The starting design is a nanobody against a Cupin type-2 domain-containing protein.

Target sequence: MATTARASVQHEDEQVRVTRWDFEPGARTGRHAHEYAYVVVPVVDGRISAIAPDGSVTESHLRAGESYARPAGAEHDVVNGGSSWLAFVEIELKGAPATATTPTPAPVPPGP

Starting nanobody: EVQLVESGGGLVQPGGSLTLSCAASGSISSFDYVAWYRQAPGKKRELVAGIFDNGGAYYMDSVKGRFTISRDNAKNSVYLQMNSLRAEDTAVYYCAALVFNGSRSGLNYWGQGTLVTVSS

The two are predicted to dock like this:
């Protein structure tokens, strides 16, 4: 019954990663952190619950085709709390490389 | 309005079992998600387990395999069966519920709590 949501990378380059997510009822992504800002494009109507490491939960009701964006930094496990199959496309925004007019010394020593 | 009342807390020896109950004044079928949280002295409140209206259960790693959450719509209640209890399970346990209100929603109803003490 408790299943893992299925991820399918549709496209990836230096600027974006596009992943389709499919959720049976009760399926979950597993805990993950968003390094990048991202856009969610629902494929069908549904509801998701995002569960943060501190246990807080936020529920959103999705409408097909009504996209929304979230900033980088969220850490959560996303669960289909609804009764129907759910899918959305997630578009991670990686940003552009620095231009040639911005010299970038290696200012960050080790320690991530 | 909606009230949640926990019961079943008490003193138990390590390795023992307890069942907590969360009774709702409104129908629990209207709740999208019901969860148990706990707060030990000097610690932040943490999620223990939750259950969605589709019956799917969610457990934190520290209790997985030892605790079971369930719901009984006929009795309008959610239960937490706690087995193999340890001293670190000592806390006040709170029932909380989420009812979606047409925007991005978090838990909007909380009980008063029930104390569980695990001590030899």
């Amino acid at each position: 019954m408790a299943t893992t949501a299925r991820a399918s990378v549709q496209h990836e380059d230096e600027q974006v990663r596009v992943t389709r997510w499919d959720f049976e009822p009760g399926a979950r992504t597993g805990r993950h952190a968003h390094e990048y800002a991202y856009v969610v494009v629902p494929v069908v109507d549904g509801r998701i619950s995002a569960i943060a490491p501190d246990g807080s939960v936020t529920e959103s009701h999705l409408r097909a085709g009504e996209s929304y964006a979230r900033p980088a930094g969220a850490e959560h496990d996303v669960v289909n709390g609804g009764s129907s199959w759910l899918a959305f496309v997630e578009i991670e925004l990686k940003g552009a490389p620095a231009t040639a007019t911005t010299p970038t010394p290696a200012p960050v020593p080790p320690g991530p | 309005e909606v009230q949640l009342v926990e019961s079943g807390g008490g003193l138990v020896q390590p390795g023992g079992s307890l069942t907590l109950s969360c009774a709702a004044s409104g129908s629990i079928s209207s709740f999208d998600y019901v969860a148990w949280y706990r707060q030990a002295p000097g610690k932040k409140r943490e999620l223990v387990a939750g259950i969605f209206d589709n019956g799917g259960a969610y457990y934190m790693d520290s209790v997985k395999g030892r605790f079971t959450i369930s719901r009984d719509n006929a009795k309008n209640s959610v239960y937490l069966q706690m087995n193999s209890l340890r001293a670190e399970d000592t806390a006040v346990y709170y029932c909380a519920a989420l009812v979606f209100n047409g925007s991005r929603s978090g838990l909007n109803y909380w009980g008063q709590g029930t104390l569980v003490t695990v001590s030899s």

Numbering is sequential along each chain and follows no antibody scheme. The binder's CDR3 lies along the target strand from Val57 to Ser60. In CDR2, Phe52 rests on target Ser49, Val79 and Gly81, while Tyr58 covers target Arg28, Ile51, Asp77 and Val79. CDR1 reaches target Arg47, Val57 and Glu59, and framework residues Tyr37 and Leu47 meet target Gly55.

All structures and effects here are computed predictions, unconfirmed by experiment.

## Mutant 1: Y33T

What happens when Y33T shortens a CDR1 side chain?

Result: The predicted effect is strongly negative. Binder Tyr33 rests against target Val57, and with threonine there is no reliable pose. The smaller residue may fail to reach the valine.

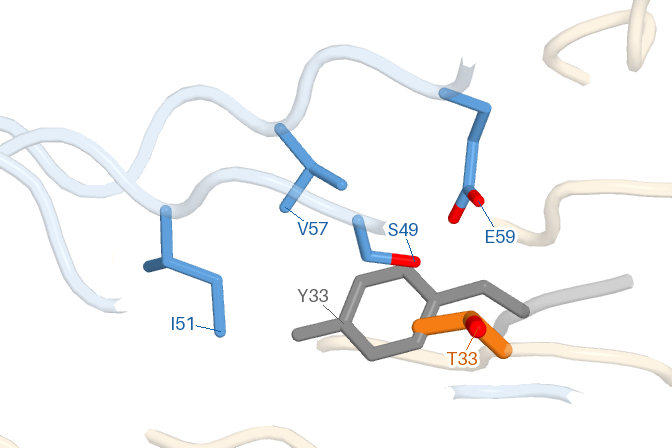
Y33T near target Val57 and Glu59, with the old side chain gray, the new one orange and target residues blue. Each close-up shows one of several predicted models, with close polar atoms joined by dashes; some don't hold up in repeat predictions, and the text doesn't count them.

## Mutant 2: Y58I and R104E

How does the binder fare with Y58I in CDR2 and R104E in CDR3?

Result: The pair has a strongly negative predicted effect, leaving the binder's placement uncertain. Isoleucine lacks the hydroxyl that hydrogen-bonds to target Asp77, and glutamate reverses the charge of a residue touching target Thr58. Their contributions cannot be separated.

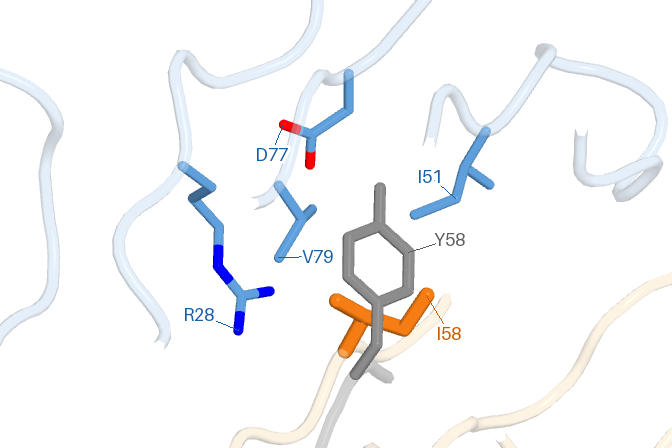
Y58I among target Arg28, Ile51, Asp77 and Val79.

## Mutant 3: R104Q

What does neutralizing a CDR3 charge with R104Q do?

Result: The prediction is strongly negative. Binder Arg104 touches target Thr58 and sits near the like charge of target Arg70. Glutamine should ease that repulsion, yet no dependable pose emerges. The contacts do not explain this.

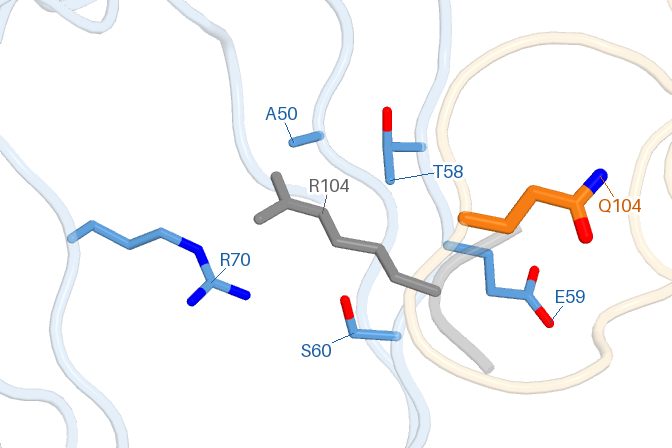
R104Q laid onto the earlier pose, near target Thr58 and Arg70.

## Mutant 4: Y33E

How does an acid in CDR1, Y33E, compare with the tyrosine?

Result: A large negative effect is predicted, and the complex becomes uncertain. Glutamate is probably a poor substitute for a ring against the nonpolar target Val57.

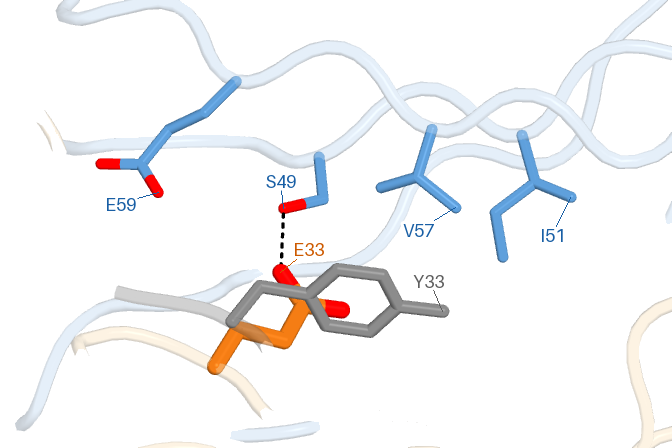
Y33E beside target Ile51, Val57 and Glu59.

## Mutant 5: F100K

What follows when F100K puts a positive charge in CDR3?

Result: The predicted effect is strongly negative. Binder Phe100 lies over target Glu59, Ser60 and His61. Lysine could in principle pair with the glutamate, but the mutant cannot be placed reliably, suggesting that the flat ring matters more.

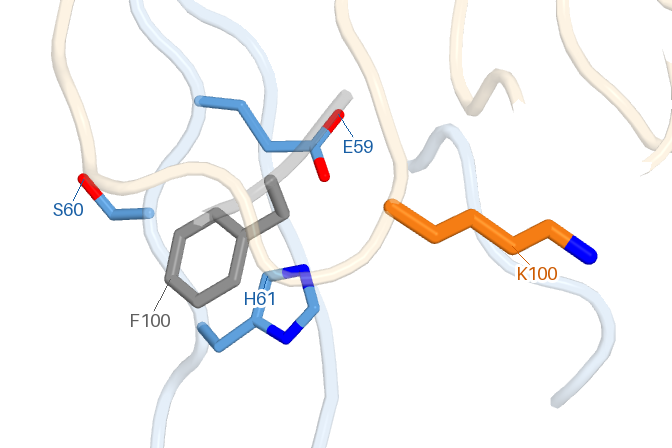
F100K laid onto the earlier pose, by target Glu59, Ser60 and His61.

## Mutant 6: Y58W

What does a larger aromatic in CDR2, Y58W, bring?

Result: It brings a large negative predicted effect, with no trustworthy pose. Tryptophan drops the hydroxyl that bonds to target Asp77 and may be too bulky for the patch around target Ile51 and Val79.

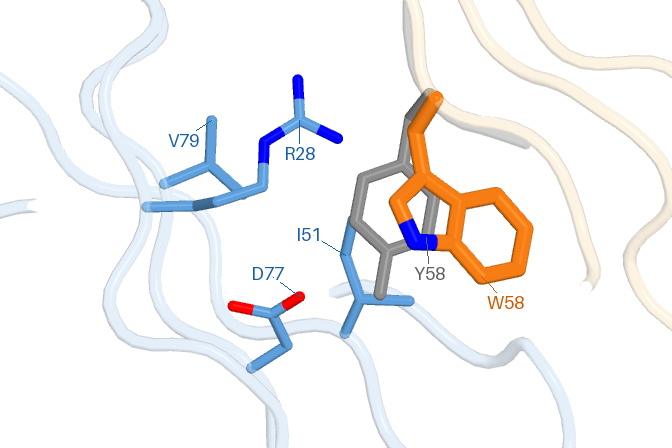
Y58W laid onto the earlier pose, among target Arg28, Ile51, Asp77 and Val79.

## Mutant 7: Y33L and Y58I

What if Y33L and Y58I make two tyrosines aliphatic?

Result: Together they are strongly negative in the prediction. The rings that meet target Val57 and the Asp77 patch are gone, and the pose is uncertain. Hydrophobicity alone seems insufficient at one or both positions.

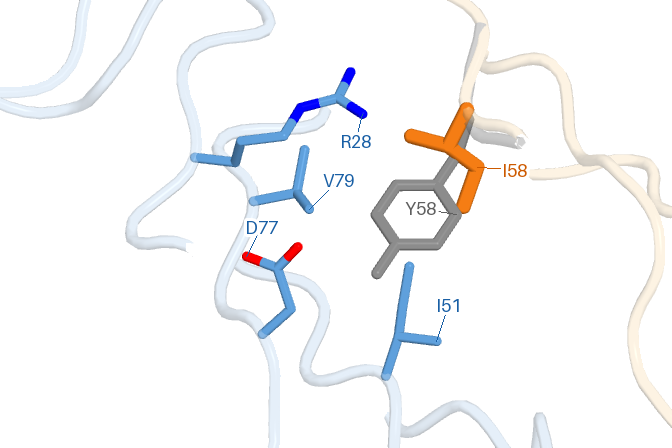
Y58I laid onto the earlier pose, near target Ile51, Asp77 and Val79.

## Mutant 8: L98F and S103D

How does CDR3 respond to L98F with S103D?

Result: The predicted effect is strongly negative, and no reliable complex is modelled. Binder Leu98 touches target Glu59, which binder Ser103 only grazes. Crowding by the ring or repulsion between the acids could be responsible.

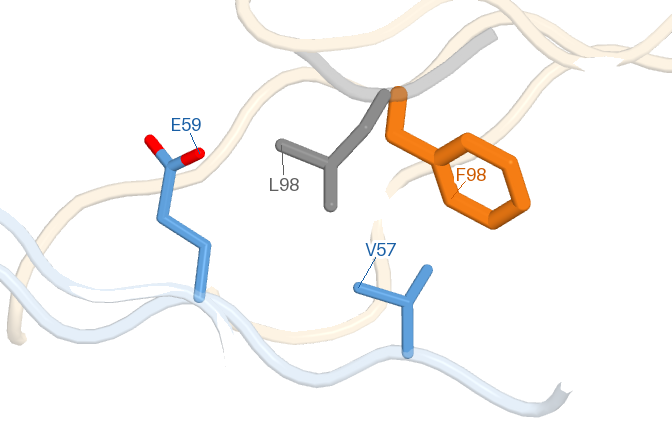
L98F laid onto the earlier pose, beside target Val57 and Glu59.

## Mutant 9: N54S and G56I

How does CDR2 respond to N54S with G56I?

Result: The predicted effect is strongly positive. Binder Asn54 hydrogen-bonds to the backbone of target Gly82, whereas serine bonds to that of Gly81 and nestles against Gly82 and Ser83. Binder Gly56 has no steady contact, but isoleucine reaches target Gly26. Binder Asp32 also gains a hydrogen bond to target His61.

Glycines leave the target backbone exposed, which plausibly suits both a short polar group and a nonpolar cover. Neither replacement can be credited alone, and both enter the running best.

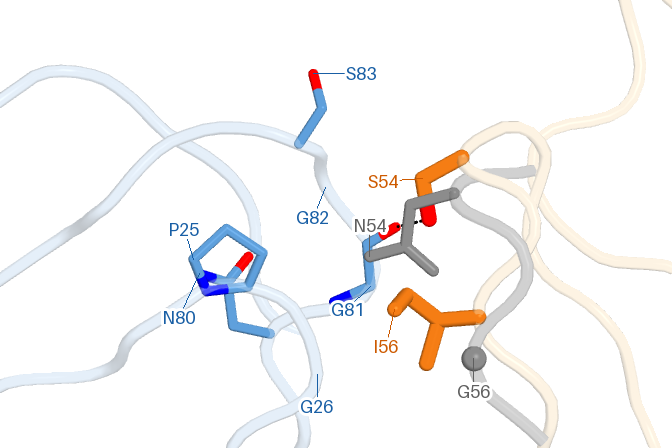
N54S and G56I near target Pro25, Gly26, Gly81, Gly82 and Ser83.

## Mutant 10: S54Y and R104Q

What do S54Y and R104Q do to the new running best?

Result: Their predicted effect is negative. Binder Tyr54 still touches target Gly82 and Ser83 but loses the hydrogen bond to Gly81. Binder Gln104 keeps target Thr58 and leaves Arg70. Elsewhere, binder Ala57 gains a backbone bond to target Arg28, while binder Asp32 loses its bond to target His61. Either replacement could account for the decline.

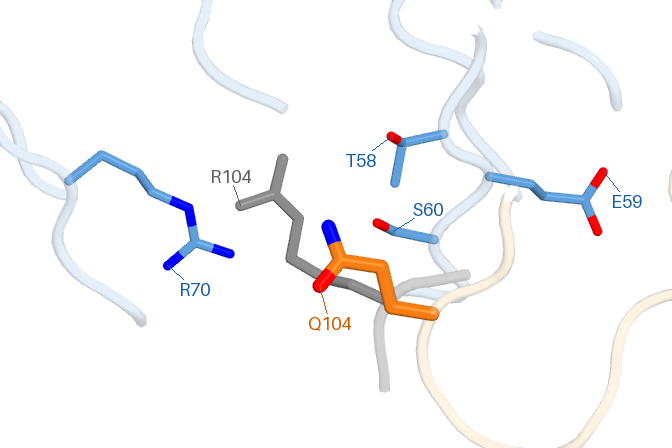
R104Q beside target Thr58, Glu59, Ser60 and Arg70.

## Mutant 11: S54H and L98H

What comes of introducing two histidines, S54H and L98H?

Result: The prediction is strongly negative, with no dependable pose. Histidine may fit poorly where binder Ser54 bonds to target Gly81, where binder Leu98 meets target Glu59, or at both sites.

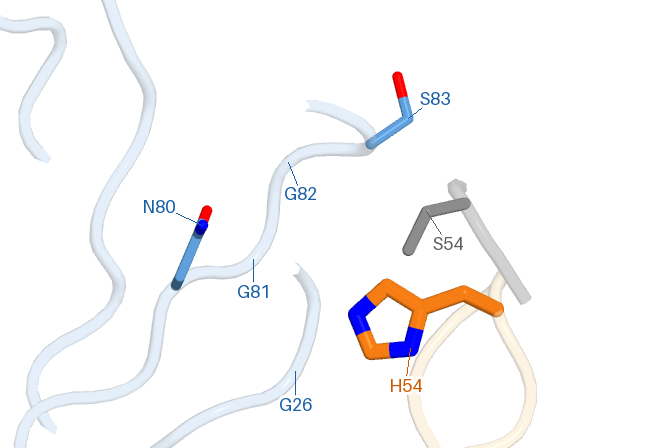
S54H near target Gly81, Gly82 and Ser83.

## Mutant 12: R104E

What does the charge reversal R104E do by itself?

Result: The predicted effect is about neutral. Binder Glu104 keeps the contact with target Thr58, adds a hydrogen bond to Ser60 and turns the like-charge approach to Arg70 into a salt bridge. The cost of shedding water may offset these gains. The running best retains Arg104.

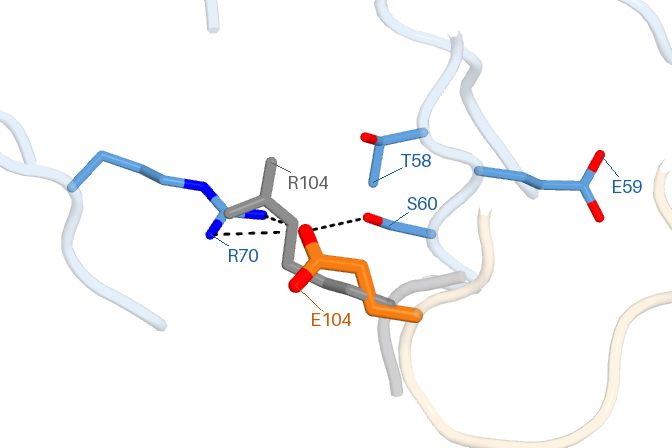
R104E with target Thr58, Ser60 and Arg70.

## Mutant 13: L98N

What happens when L98N makes a CDR3 residue polar?

Result: A positive effect is predicted. Binder residue 98 shifts from target Glu59 to Val57. Binder Phe100 gains contact with target Val57 and Thr58, and binder Ile56 with target Gly81, although binder Asp32 lets go of target Arg47, Glu59 and His61. Removing leucine from beside an acid may help CDR3 settle along the strand. L98N joins the running best.

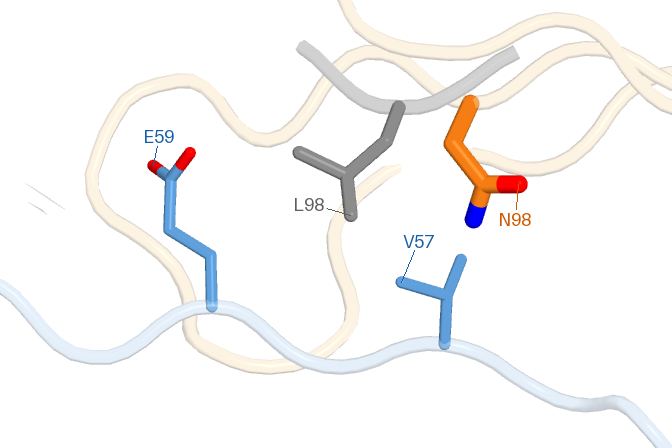
L98N beside target Val57 and Glu59.

## Mutant 14: Y58I and G106K

How does Y58I fare alongside G106K in CDR3?

Result: The combination is predicted to be strongly negative. Binder Ile58 only brushes target Arg28 and Ile51, losing the bond to Asp77. Binder Lys106 skims target Val57 and Thr58, where glycine had no steady contact. Binder Asn98 and Phe100 both lose target Val57, and a salt bridge gained between binder Asp53 and target Arg47 apparently cannot compensate.

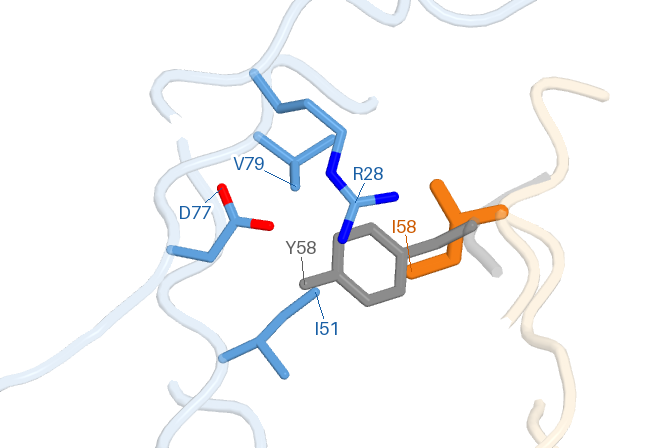
Y58I with target Arg28, Ile51, Asp77 and Val79.

## Mutant 15: Y58I and N98L

What if Y58I accompanies the reversion N98L?

Result: The predicted effect is negative. Of the tyrosine's target partners, binder Ile58 keeps only Ile51. Binder Leu98 returns to target Glu59, and binder Phe100 loses target Val57 and Thr58. Undoing L98N probably contributes, so the share due to Y58I is unclear.

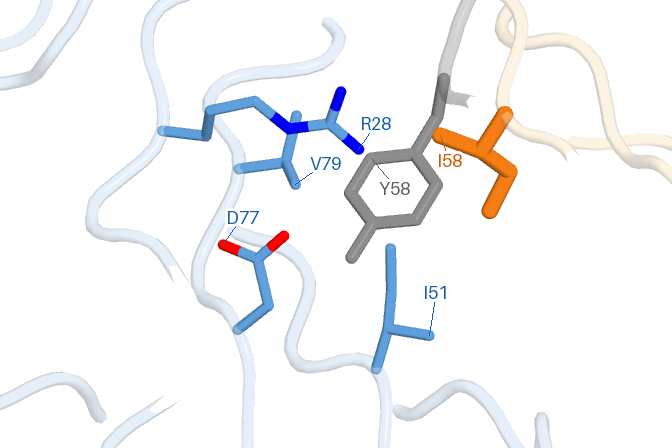
Y58I near target Arg28, Ile51, Asp77 and Val79.

## Mutant 16: R104E

What does R104E do now that the binder carries Asn98?

Result: Here the predicted effect is strongly negative. Binder Glu104 still touches target Thr58, but loses arginine's backbone hydrogen bond with target Glu59 and forms no salt bridge with Arg70. Binder Asn98 and Phe100 also lose target Val57. Since the same replacement is about neutral with Leu98, its effect seems to depend on how CDR3 sits.

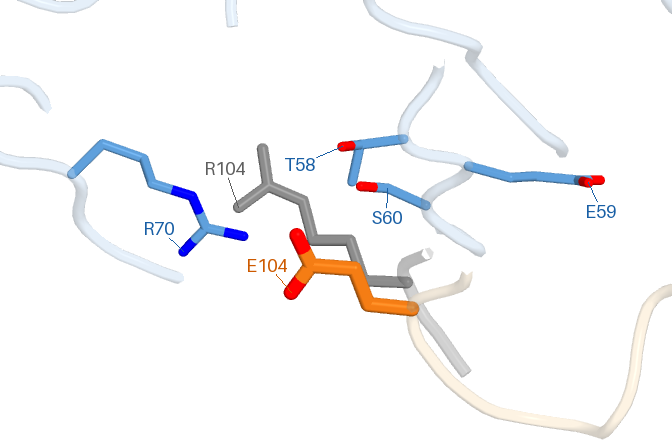
R104E near target Thr58, Glu59, Ser60 and Arg70.

## What the target favors

The best design overall carries N54S, G56I and L98N. Its predicted effect relative to the start is strongly positive, and its interface is modelled with confidence.

Final nanobody: EVQLVESGGGLVQPGGSLTLSCAASGSISSFDYVAWYRQAPGKKRELVAGIFDSGIAYYMDSVKGRFTISRDNAKNSVYLQMNSLRAEDTAVYYCAANVFNGSRSGLNYWGQGTLVTVSS

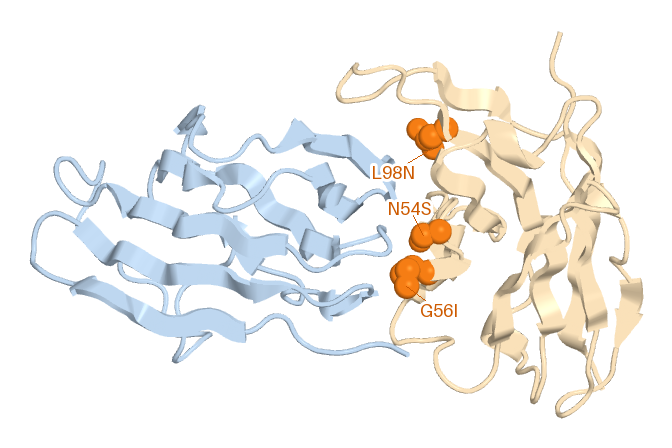
The final complex, with the target pale blue, the binder pale orange and the side chains changed from the start as orange spheres.

In CDR2, the predictions favor a small hydrogen-bonding Ser54 together with a nonpolar Ile56, set against target Pro25, Gly26, Gly81 and Gly82. They also favor keeping binder Tyr58, whose ring covers target Arg28, Ile51 and Val79 while its hydroxyl bonds to Asp77.

Along target Val57 to Glu59, they favor aromatic Tyr33 and Phe100, a compact polar Asn98, and Arg104 with its backbone paired to the strand. Binder Tyr37, Leu47 and Phe52 also carry contacts, though no replacement tests them.

The predictions argue against removing the rings at binder positions 33 and 100, exchanging Tyr58, or replacing Arg104 merely because a like charge is nearby. Rings at binder positions 54 and 98 also look unfavorable, though that evidence comes only from paired replacements.